Tuning a minibinder against a Haloarchaeobius ester cyclase

Our target was an ester cyclase from Haloarchaeobius, or possibly one domain of it. The site combined an exposed strand with nearby loops and short helical stretches.

Here is the target sequence: MPGGQEHLSSTEYERIVRRLVEQGHDGGNPTVFYEYFSQDCVLMSDPERAFGPSELADRIIRFHEAVPDMTERVQSIHVDGDVVVVRTVREGTFENEWRLVIEGEELVFDPTGEQFRCELAYTGRFEDGEIVEIDGYGHNDLWFAMGIIPDPFSFAR

And here is the 75-residue helical binder we began with: MRELSPEEQRLRMETVEEFVERAAEKGVPPELIDMFAEILKAAAARLKGENLKRALKILRRAFEKELDEELEAEQ

Co-folded model of the target and the binder:
């Protein structure tokens, strides 16, 4: 039957990505990142910058500390060959210090106490059963939703 | 309620002033400078830590990158 192998490949990638969001992001369980991400994973937009499972784990653990009621739910998953795009919604309350590492320095943001809801998107490329490249989108909107900045969309006003 | 020390207030002010000065030197339109400077000021007010000066520098550079990308999109 046409599409049988293609459905199996899309179904497997979709299953993996759903587990990454549900267990890794939403559940705060970093083990799933080590299962599916290459140790040498890089950013698609900056391939000289490593961003593998340990960086992912550190990032999500720190976010759960800042937002203990954090949830993240899959909205849609799109597969095109080895490339996957997932759209999610992240929600929670920014109630504890957010310790974010940038360029080897720990930036500490005071909580705003704001309850937020933010749409995010991620891309990933599979190679030999592992994710080797990723990018994320919507982080400026996340900072706005969390109350850290006033409104990135108000630039046009 | 967190109180701002005079040193912390100075570092935040200097960071925003440096952002404005560097953007002006590049010929960025003043309206755009003012908009980004207000956003940077709000983010910097939330920032703390033992190495505040370096953290503010990193934040400023991130905002400078955002401004550069906005200018490129308008070309």
């Amino acid at each position: 039957m046409p599409g049988g192998q293609e459905h199996l490949s899309s179904t497997e990638y979709e299953r993996i990505v759903r587990r990454l969001v549900e267990q890794g992001h939403d559940g705060g369980n970093p083990t799933v990142f080590y299962e599916y991400f290459s140790q040498d994973c890089v950013l698609m937009s900056d391939p000289e910058r490593a961003f593998g499972p340990s960086e992912l784990a550190d990032r999500i653990i720190r976010f759960h500390e800042a937002v203990p009621d954090m949830t993240e739910r899959v909205q849609s998953i799109h597969v095109d060959g080895d490339v996957v795009v997932v759209r999610t919604v992240r929600e929670g309350t920014f109630e504890n210090e957010w310790r974010l590492v940038i360029e080897g320095e720990e930036l500490v943001f005071d909580p705003t106490g704001e309850q937020f809801r933010c749409e995010l998107a991620y891309t990933g490329r599979f190679e030999d059963g592992e994710i080797v490249e990723i990018d994320g989108y919507g982080h400026n909107d996340l900072w706005f939703a969390m109350g850290i900045i006033p409104d990135p969309f108000s630039f046009a006003r | 309620m967190r109180e701002l020390s005079p040193e912390e207030q100075r570092l935040r002010m200097e960071t925003v002033e440096e952002f404005v000065e560097r953007a002006a030197e590049k010929g960025v339109p003043p309206e755009l400078i003012d908009m980004f400077a207000e956003i940077l000021k709000a983010a910097a007010a939330r920032l703390k830590g033992e190495n505040l000066k370096r953290a503010l520098k990193i934040l400023r550079r991130a905002f400078e990158k955002e401004l550069d990308e906005e200018l490129e999109a308008e070309q």

The binder's second helix lay against target Ile149, Pro150 and Phe155. Its third helix faced target Ile102, Glu103, Glu105 and Leu107, and reached Asn140 and Trp143. The loop between these helices ran alongside the target strand.

Every structure and binding effect you will hear about came from calculation, with nothing measured at the bench. Each design was made from, and compared with, the best one so far, which I'll call the parent. Mutations are always in the binder.

1. The Arg46Leu variant was dropped, as it was predicted to bind far worse. At the end of the second helix, Arg46 had made a backbone-to-backbone hydrogen bond with target Asp110, bonded to the backbone of Pro111 and rested against Thr112. Leucine's side chain cannot hydrogen-bond, which may have cost the binder an anchor, although the variant could not be placed reliably enough to tell.

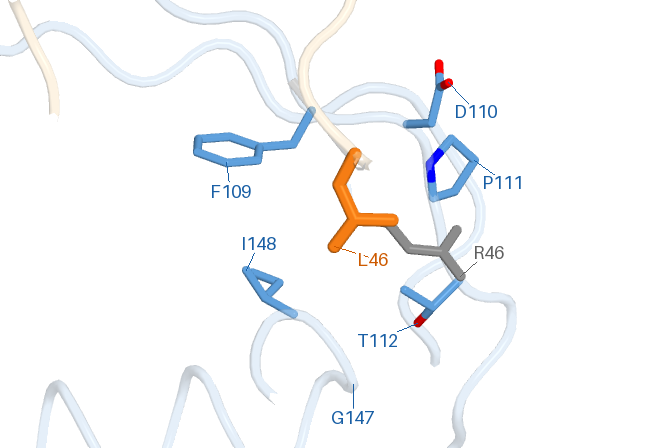
Arg46Leu beside target Asp110, Pro111 and Thr112, with the old side chain in gray, the new one in orange and target residues in blue. Dashes in these pictures mark polar contacts in a single prediction; only those that persist from model to model count as bonds in the text.

2. The effect of Asn51Gln on predicted binding was detrimental. Asn51, in the loop, had touched and hydrogen-bonded to target Glu105. Glutamine carries the same amide one carbon farther out, so the extra length may have fitted poorly. With no dependable model of the complex, that remained a guess.

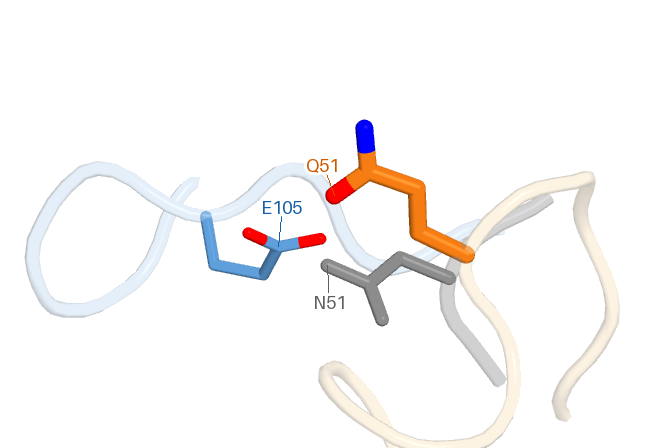
Asn51Gln next to target Glu105.

3. Judged against the parent, Gly49Ser improved predicted binding, and it was carried forward. The loop glycine had made no consistent contact, whereas serine hydrogen-bonded to the backbone of target Glu106. An exposed strand offers unpaired backbone groups, and a small polar residue probably suited them well.

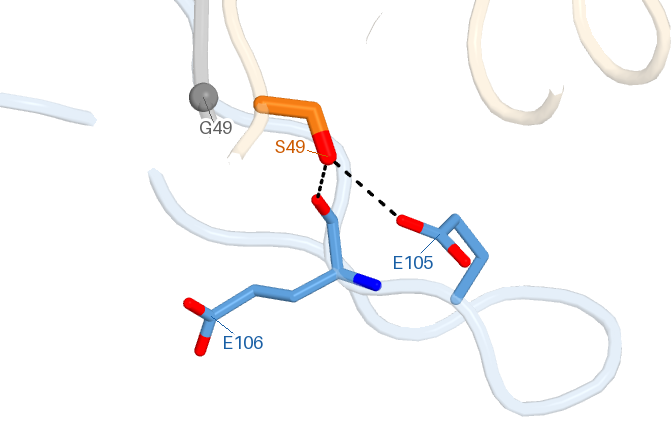
Gly49Ser with target Glu105 and Glu106.

4. With Ile58Phe, predicted binding deteriorated sharply. From the third helix, Ile58 had nestled against target Ile102, Glu103, Glu105 and Leu107. Phenylalanine kept only Ile102 and Glu105. Binder Ala55 also lost Leu107, and binder Arg61 lost its salt bridge to Glu103, suggesting that the ring propped the helix away from the target.

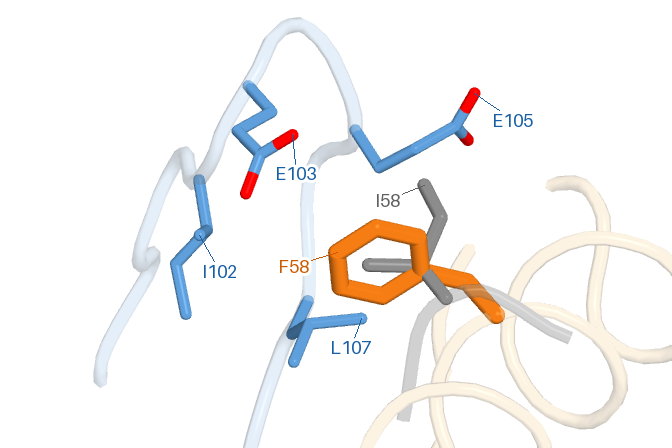
Ile58Phe among target Ile102, Glu103, Glu105 and Leu107.

5. Ala62Leu sent predicted binding up, and this design became the parent. One helical turn beyond position 58, alanine had made no lasting contact, and leucine just grazed target Ile102. It may have extended the hydrophobic face of the helix, but so light a touch hardly explained the gain.

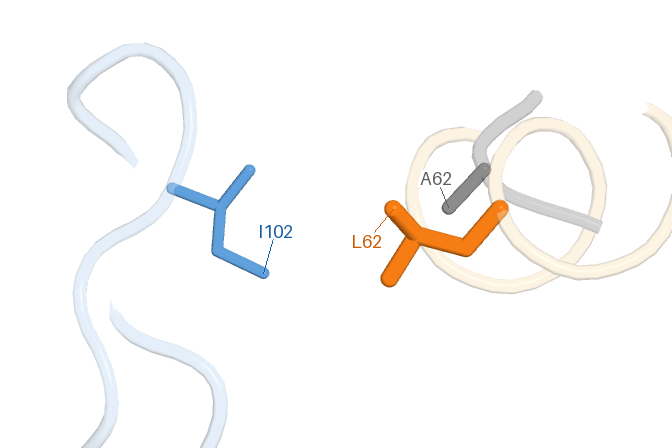
Ala62Leu near target Ile102.

6. The Asn51Gly variant brought no predicted gain or loss, so the parent stayed. By now Asn51 merely leaned on target Glu105, and glycine scarcely reached it. Elsewhere, binder Arg46 added a hydrogen bond to the Asp110 backbone, and binder Glu66 met Phe153. Apparently the amide was dispensable here, even though lengthening it had hurt in an earlier parent.

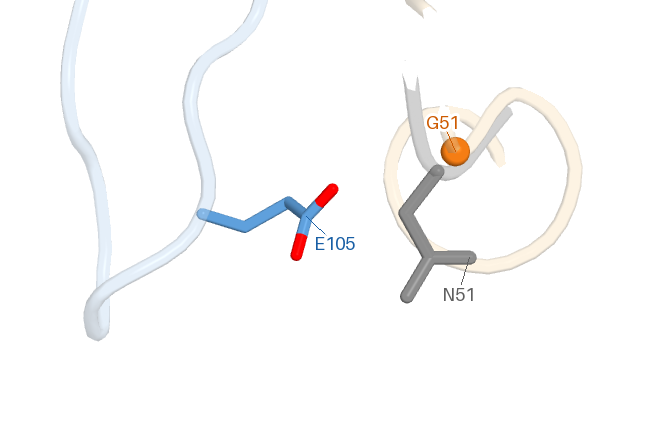
Asn51Gly beside target Glu105.

7. The combined effect of Leu47Met/Ser49Arg/Arg54Ile on predicted binding was severely detrimental. In the parent's loop, Leu47 lay against target Leu107, Val108 and Phe109, while Ser49 bonded to the backbone of Glu106 and Val108. Arg54, in the third helix, formed a salt bridge with Glu105. Isoleucine could not keep that bridge, and arginine may have crowded the strand. No trustworthy complex emerged, however, and we could not single out one mutation.

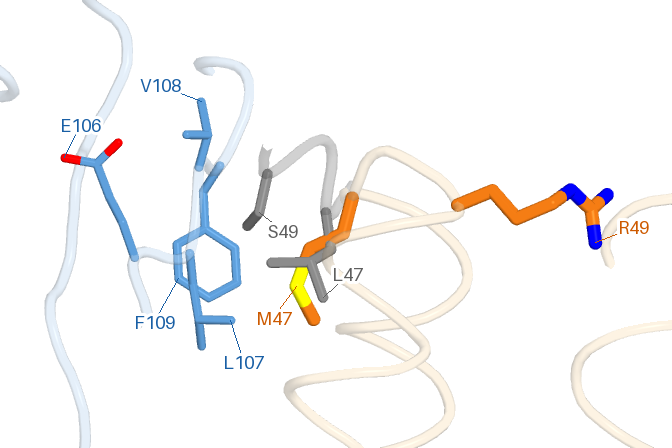
Leu47Met and Ser49Arg along target Glu106, Leu107, Val108 and Phe109.

8. Compared with the parent, Ile58His diminished predicted binding. Histidine retained target Ile102 and Glu105 and picked up Glu103, but it gave up Leu107, which binder Leu59 now touched. Like phenylalanine, then, this ring missed Leu107. A compact aliphatic side chain seemed the better match for the patch.

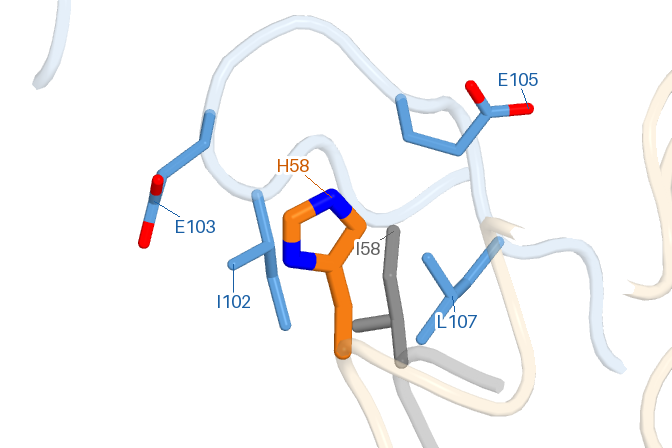
Ile58His with target Ile102, Glu103, Glu105 and Leu107.

9. For Glu66Gln, predicted binding was essentially unchanged, and the mutation was not kept. Late in the third helix, Glu66 had touched and hydrogen-bonded to target Asn140. Glutamine preserved the bond, so the negative charge appeared unnecessary. Binder Met35 and Ile39 also came into contact with Phe155, without evident benefit.

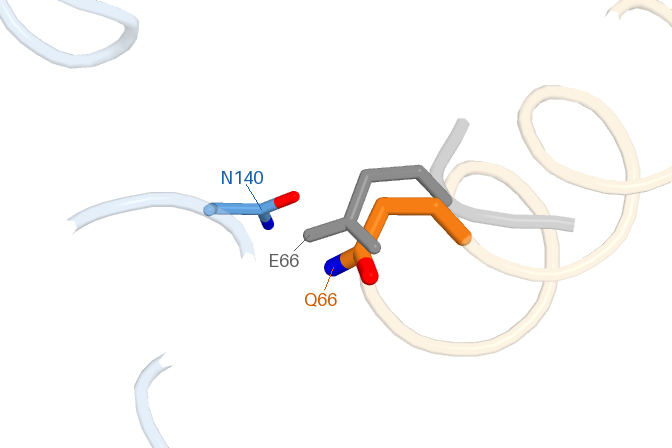
Glu66Gln facing target Asn140.

10. Ser49Tyr drove predicted binding far down. Serine had hydrogen-bonded to the backbone of target Glu106 and Val108, and with tyrosine no convincing bound arrangement was found. Both residues have a hydroxyl, but tyrosine holds it beyond a bulky ring, probably too far out for a loop lying so close to the strand.

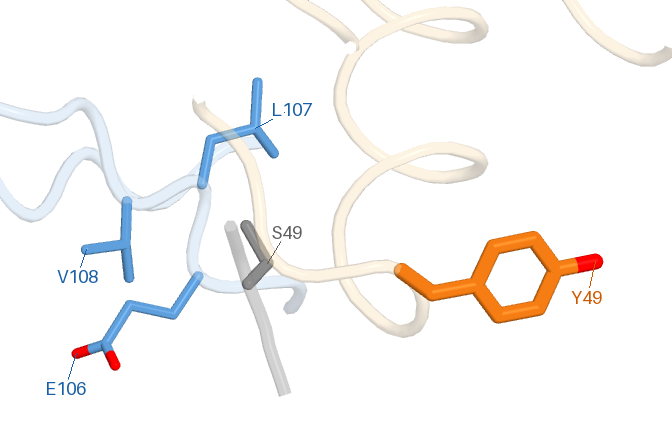
Ser49Tyr, laid onto the parent's pose, with target Glu106, Leu107 and Val108.

11. The Arg46Tyr variant was expected to bind worse and was set aside. Tyrosine kept the backbone pairing with target Asp110 and the contacts with Thr112 and Ile148, and it also leaned on Asp110. What disappeared was the hydrogen bond to the Pro111 backbone. Taken with the leucine result, this suggested that surface contact could not replace arginine's long, flexible hydrogen-bond donor.

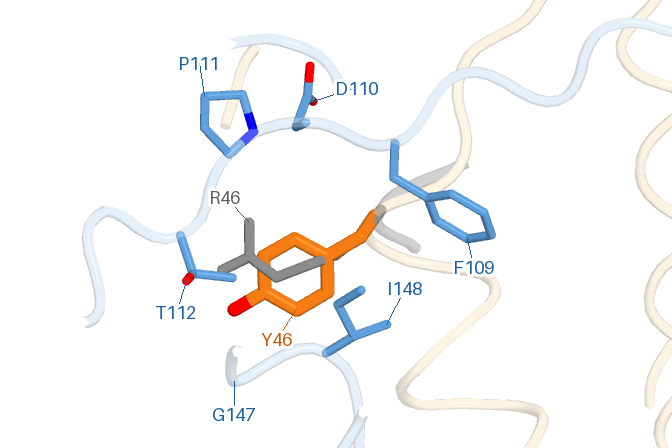
Arg46Tyr beside target Asp110, Pro111, Thr112 and Ile148.

12. The effect of Ala44Ile on predicted binding was neutral, and we stayed with the parent. Neither residue at this second-helix position engaged the target, so the added bulk presumably had nothing to grip. Binder Ser49 lost its bond to the Val108 backbone, at no apparent cost.

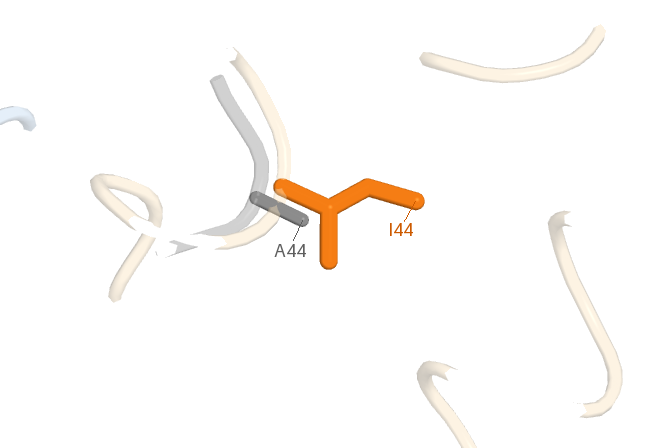
Ala44Ile, with no target residue close enough to draw.

13. Set against the parent, Ile39Val/Ser49Gly/Glu66Lys greatly weakened predicted binding. In the second helix, valine kept target Ile149 but exchanged Pro152 for Pro150. Glycine gave up serine's bonds to the strand. Lysine left Asn140 for a salt bridge with Asp141 and contact with Phe144, while binder Leu62 and Phe63 reached Trp143 and Ile149, respectively. Undoing the helpful serine plausibly contributed, but we could not apportion the loss. Notice that a new salt bridge did not guarantee a better design.

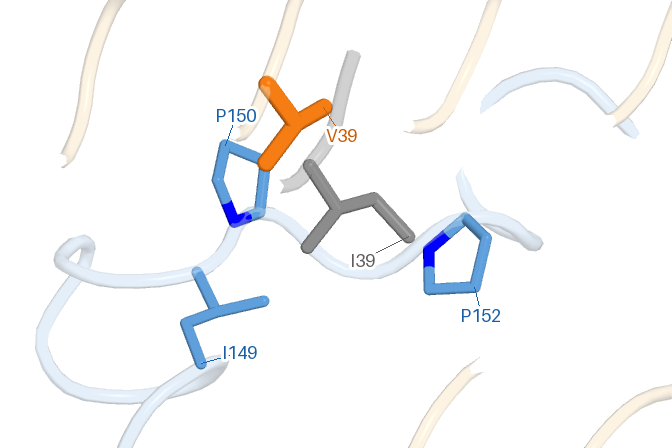
Ile39Val against target Ile149, Pro150 and Pro152.

14. With Met13Arg, predicted binding remained about the same, and the parent was retained. This position lay in the first helix, and neither methionine nor arginine made a sustained contact. The new charge probably sat too far from the target to matter.

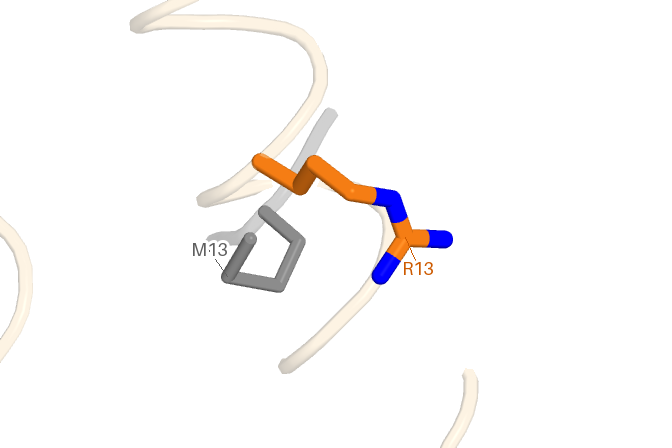
Met13Arg, with no target residue near enough to show.

15. Ile39Phe/Lys48Arg/Ile58Val raised predicted binding, and all three mutations were carried forward. Ile39 had touched target Ile149 and Pro152, and phenylalanine added Pro150 and Phe155, plausibly because a flat ring sits well against prolines and aromatics. In the loop, Arg48 kept lysine's backbone pairing with Val108 and salt bridge to Asp110, but let go of Glu97. Val58 retained Ile102, Glu105 and Leu107.

Around them, binder Met35 gained Phe155, Leu59 gained Leu107 and Leu62 gained Trp143, while Ala42 lost Pro150. Broader hydrophobic contact was a reasonable explanation, but none of these mutations was tried alone, so the credit belonged to the set.

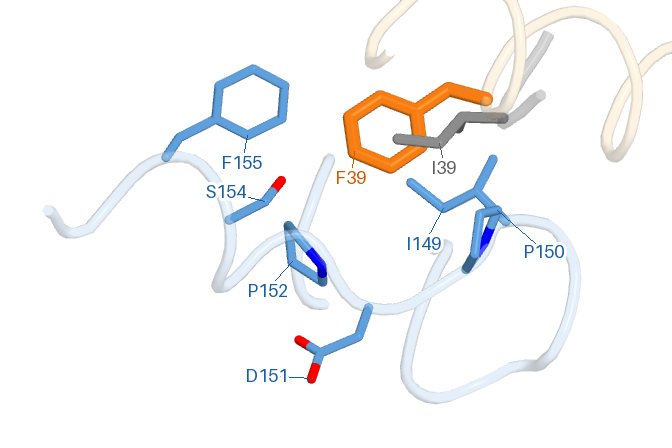
Ile39Phe with target Ile149, Pro150, Pro152 and Phe155.

16. The Lys57Ala variant was predicted to bind neither better nor worse, and it was not adopted. Although it sat next to Val58 in the third helix, position 57 held no steady contact before or after. Its side chain presumably pointed away from the interface.

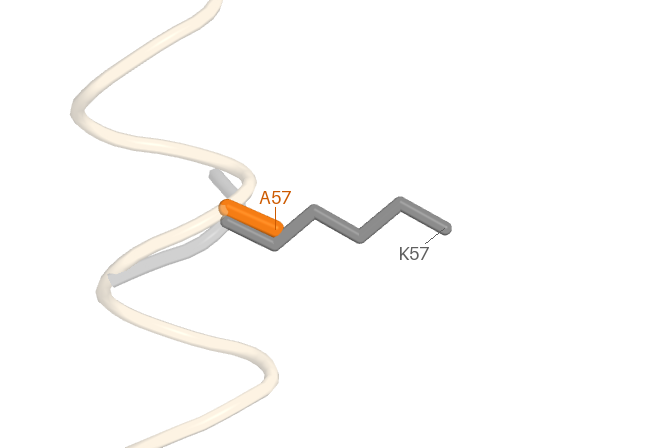
Lys57Ala, with no target residue within drawing range.

The best design overall was therefore design 15, carrying Ile39Phe/Lys48Arg/Gly49Ser/Ile58Val/Ala62Leu. It was predicted to bind far better than the starting design, with a confidently modelled interface.

Here is its sequence: MRELSPEEQRLRMETVEEFVERAAEKGVPPELIDMFAEFLKAAAARLRSENLKRALKVLRRLFEKELDEELEAEQ

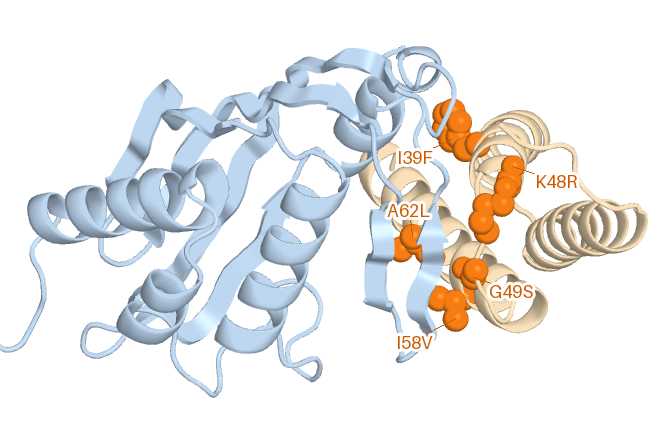
The final complex, with the target in pale blue, the binder in pale orange and side chains that differ from the start as orange spheres.

So what did this target want from a binder? First, the predictions favored close hydrogen bonding along its strand and the adjoining loop. That meant binder Arg46 at target Asp110 and Pro111, a basic residue at 48 pairing with the Val108 backbone and bridging to Asp110, and a small serine at 49 against the backbone of Glu106 and Val108.

Second, they favored hydrophobic side chains sized to their surroundings. In the best model, binder Met35 met target Phe155, and Phe39 covered Ile149, Pro150, Pro152 and Phe155. Binder Leu47, Ala55, Leu59 and a compact, branched residue at 58 gathered around Leu107, while Leu59, Leu62 and Phe63 lay against Trp143. At the rim, binder Arg54 and Arg61 paired with Glu105 and Glu103, and either glutamate or glutamine at 66 could bond to Asn140. Binder Lys65 remained close to the like-charged target Arg49, a possible liability that went untested.

Finally, the predictions argued against rings at binder position 58, bulk at 49, a longer amide at 51, and leucine or tyrosine in place of Arg46. The mutations tried away from the interface, at 13, 44 and 57, offered no computed advantage.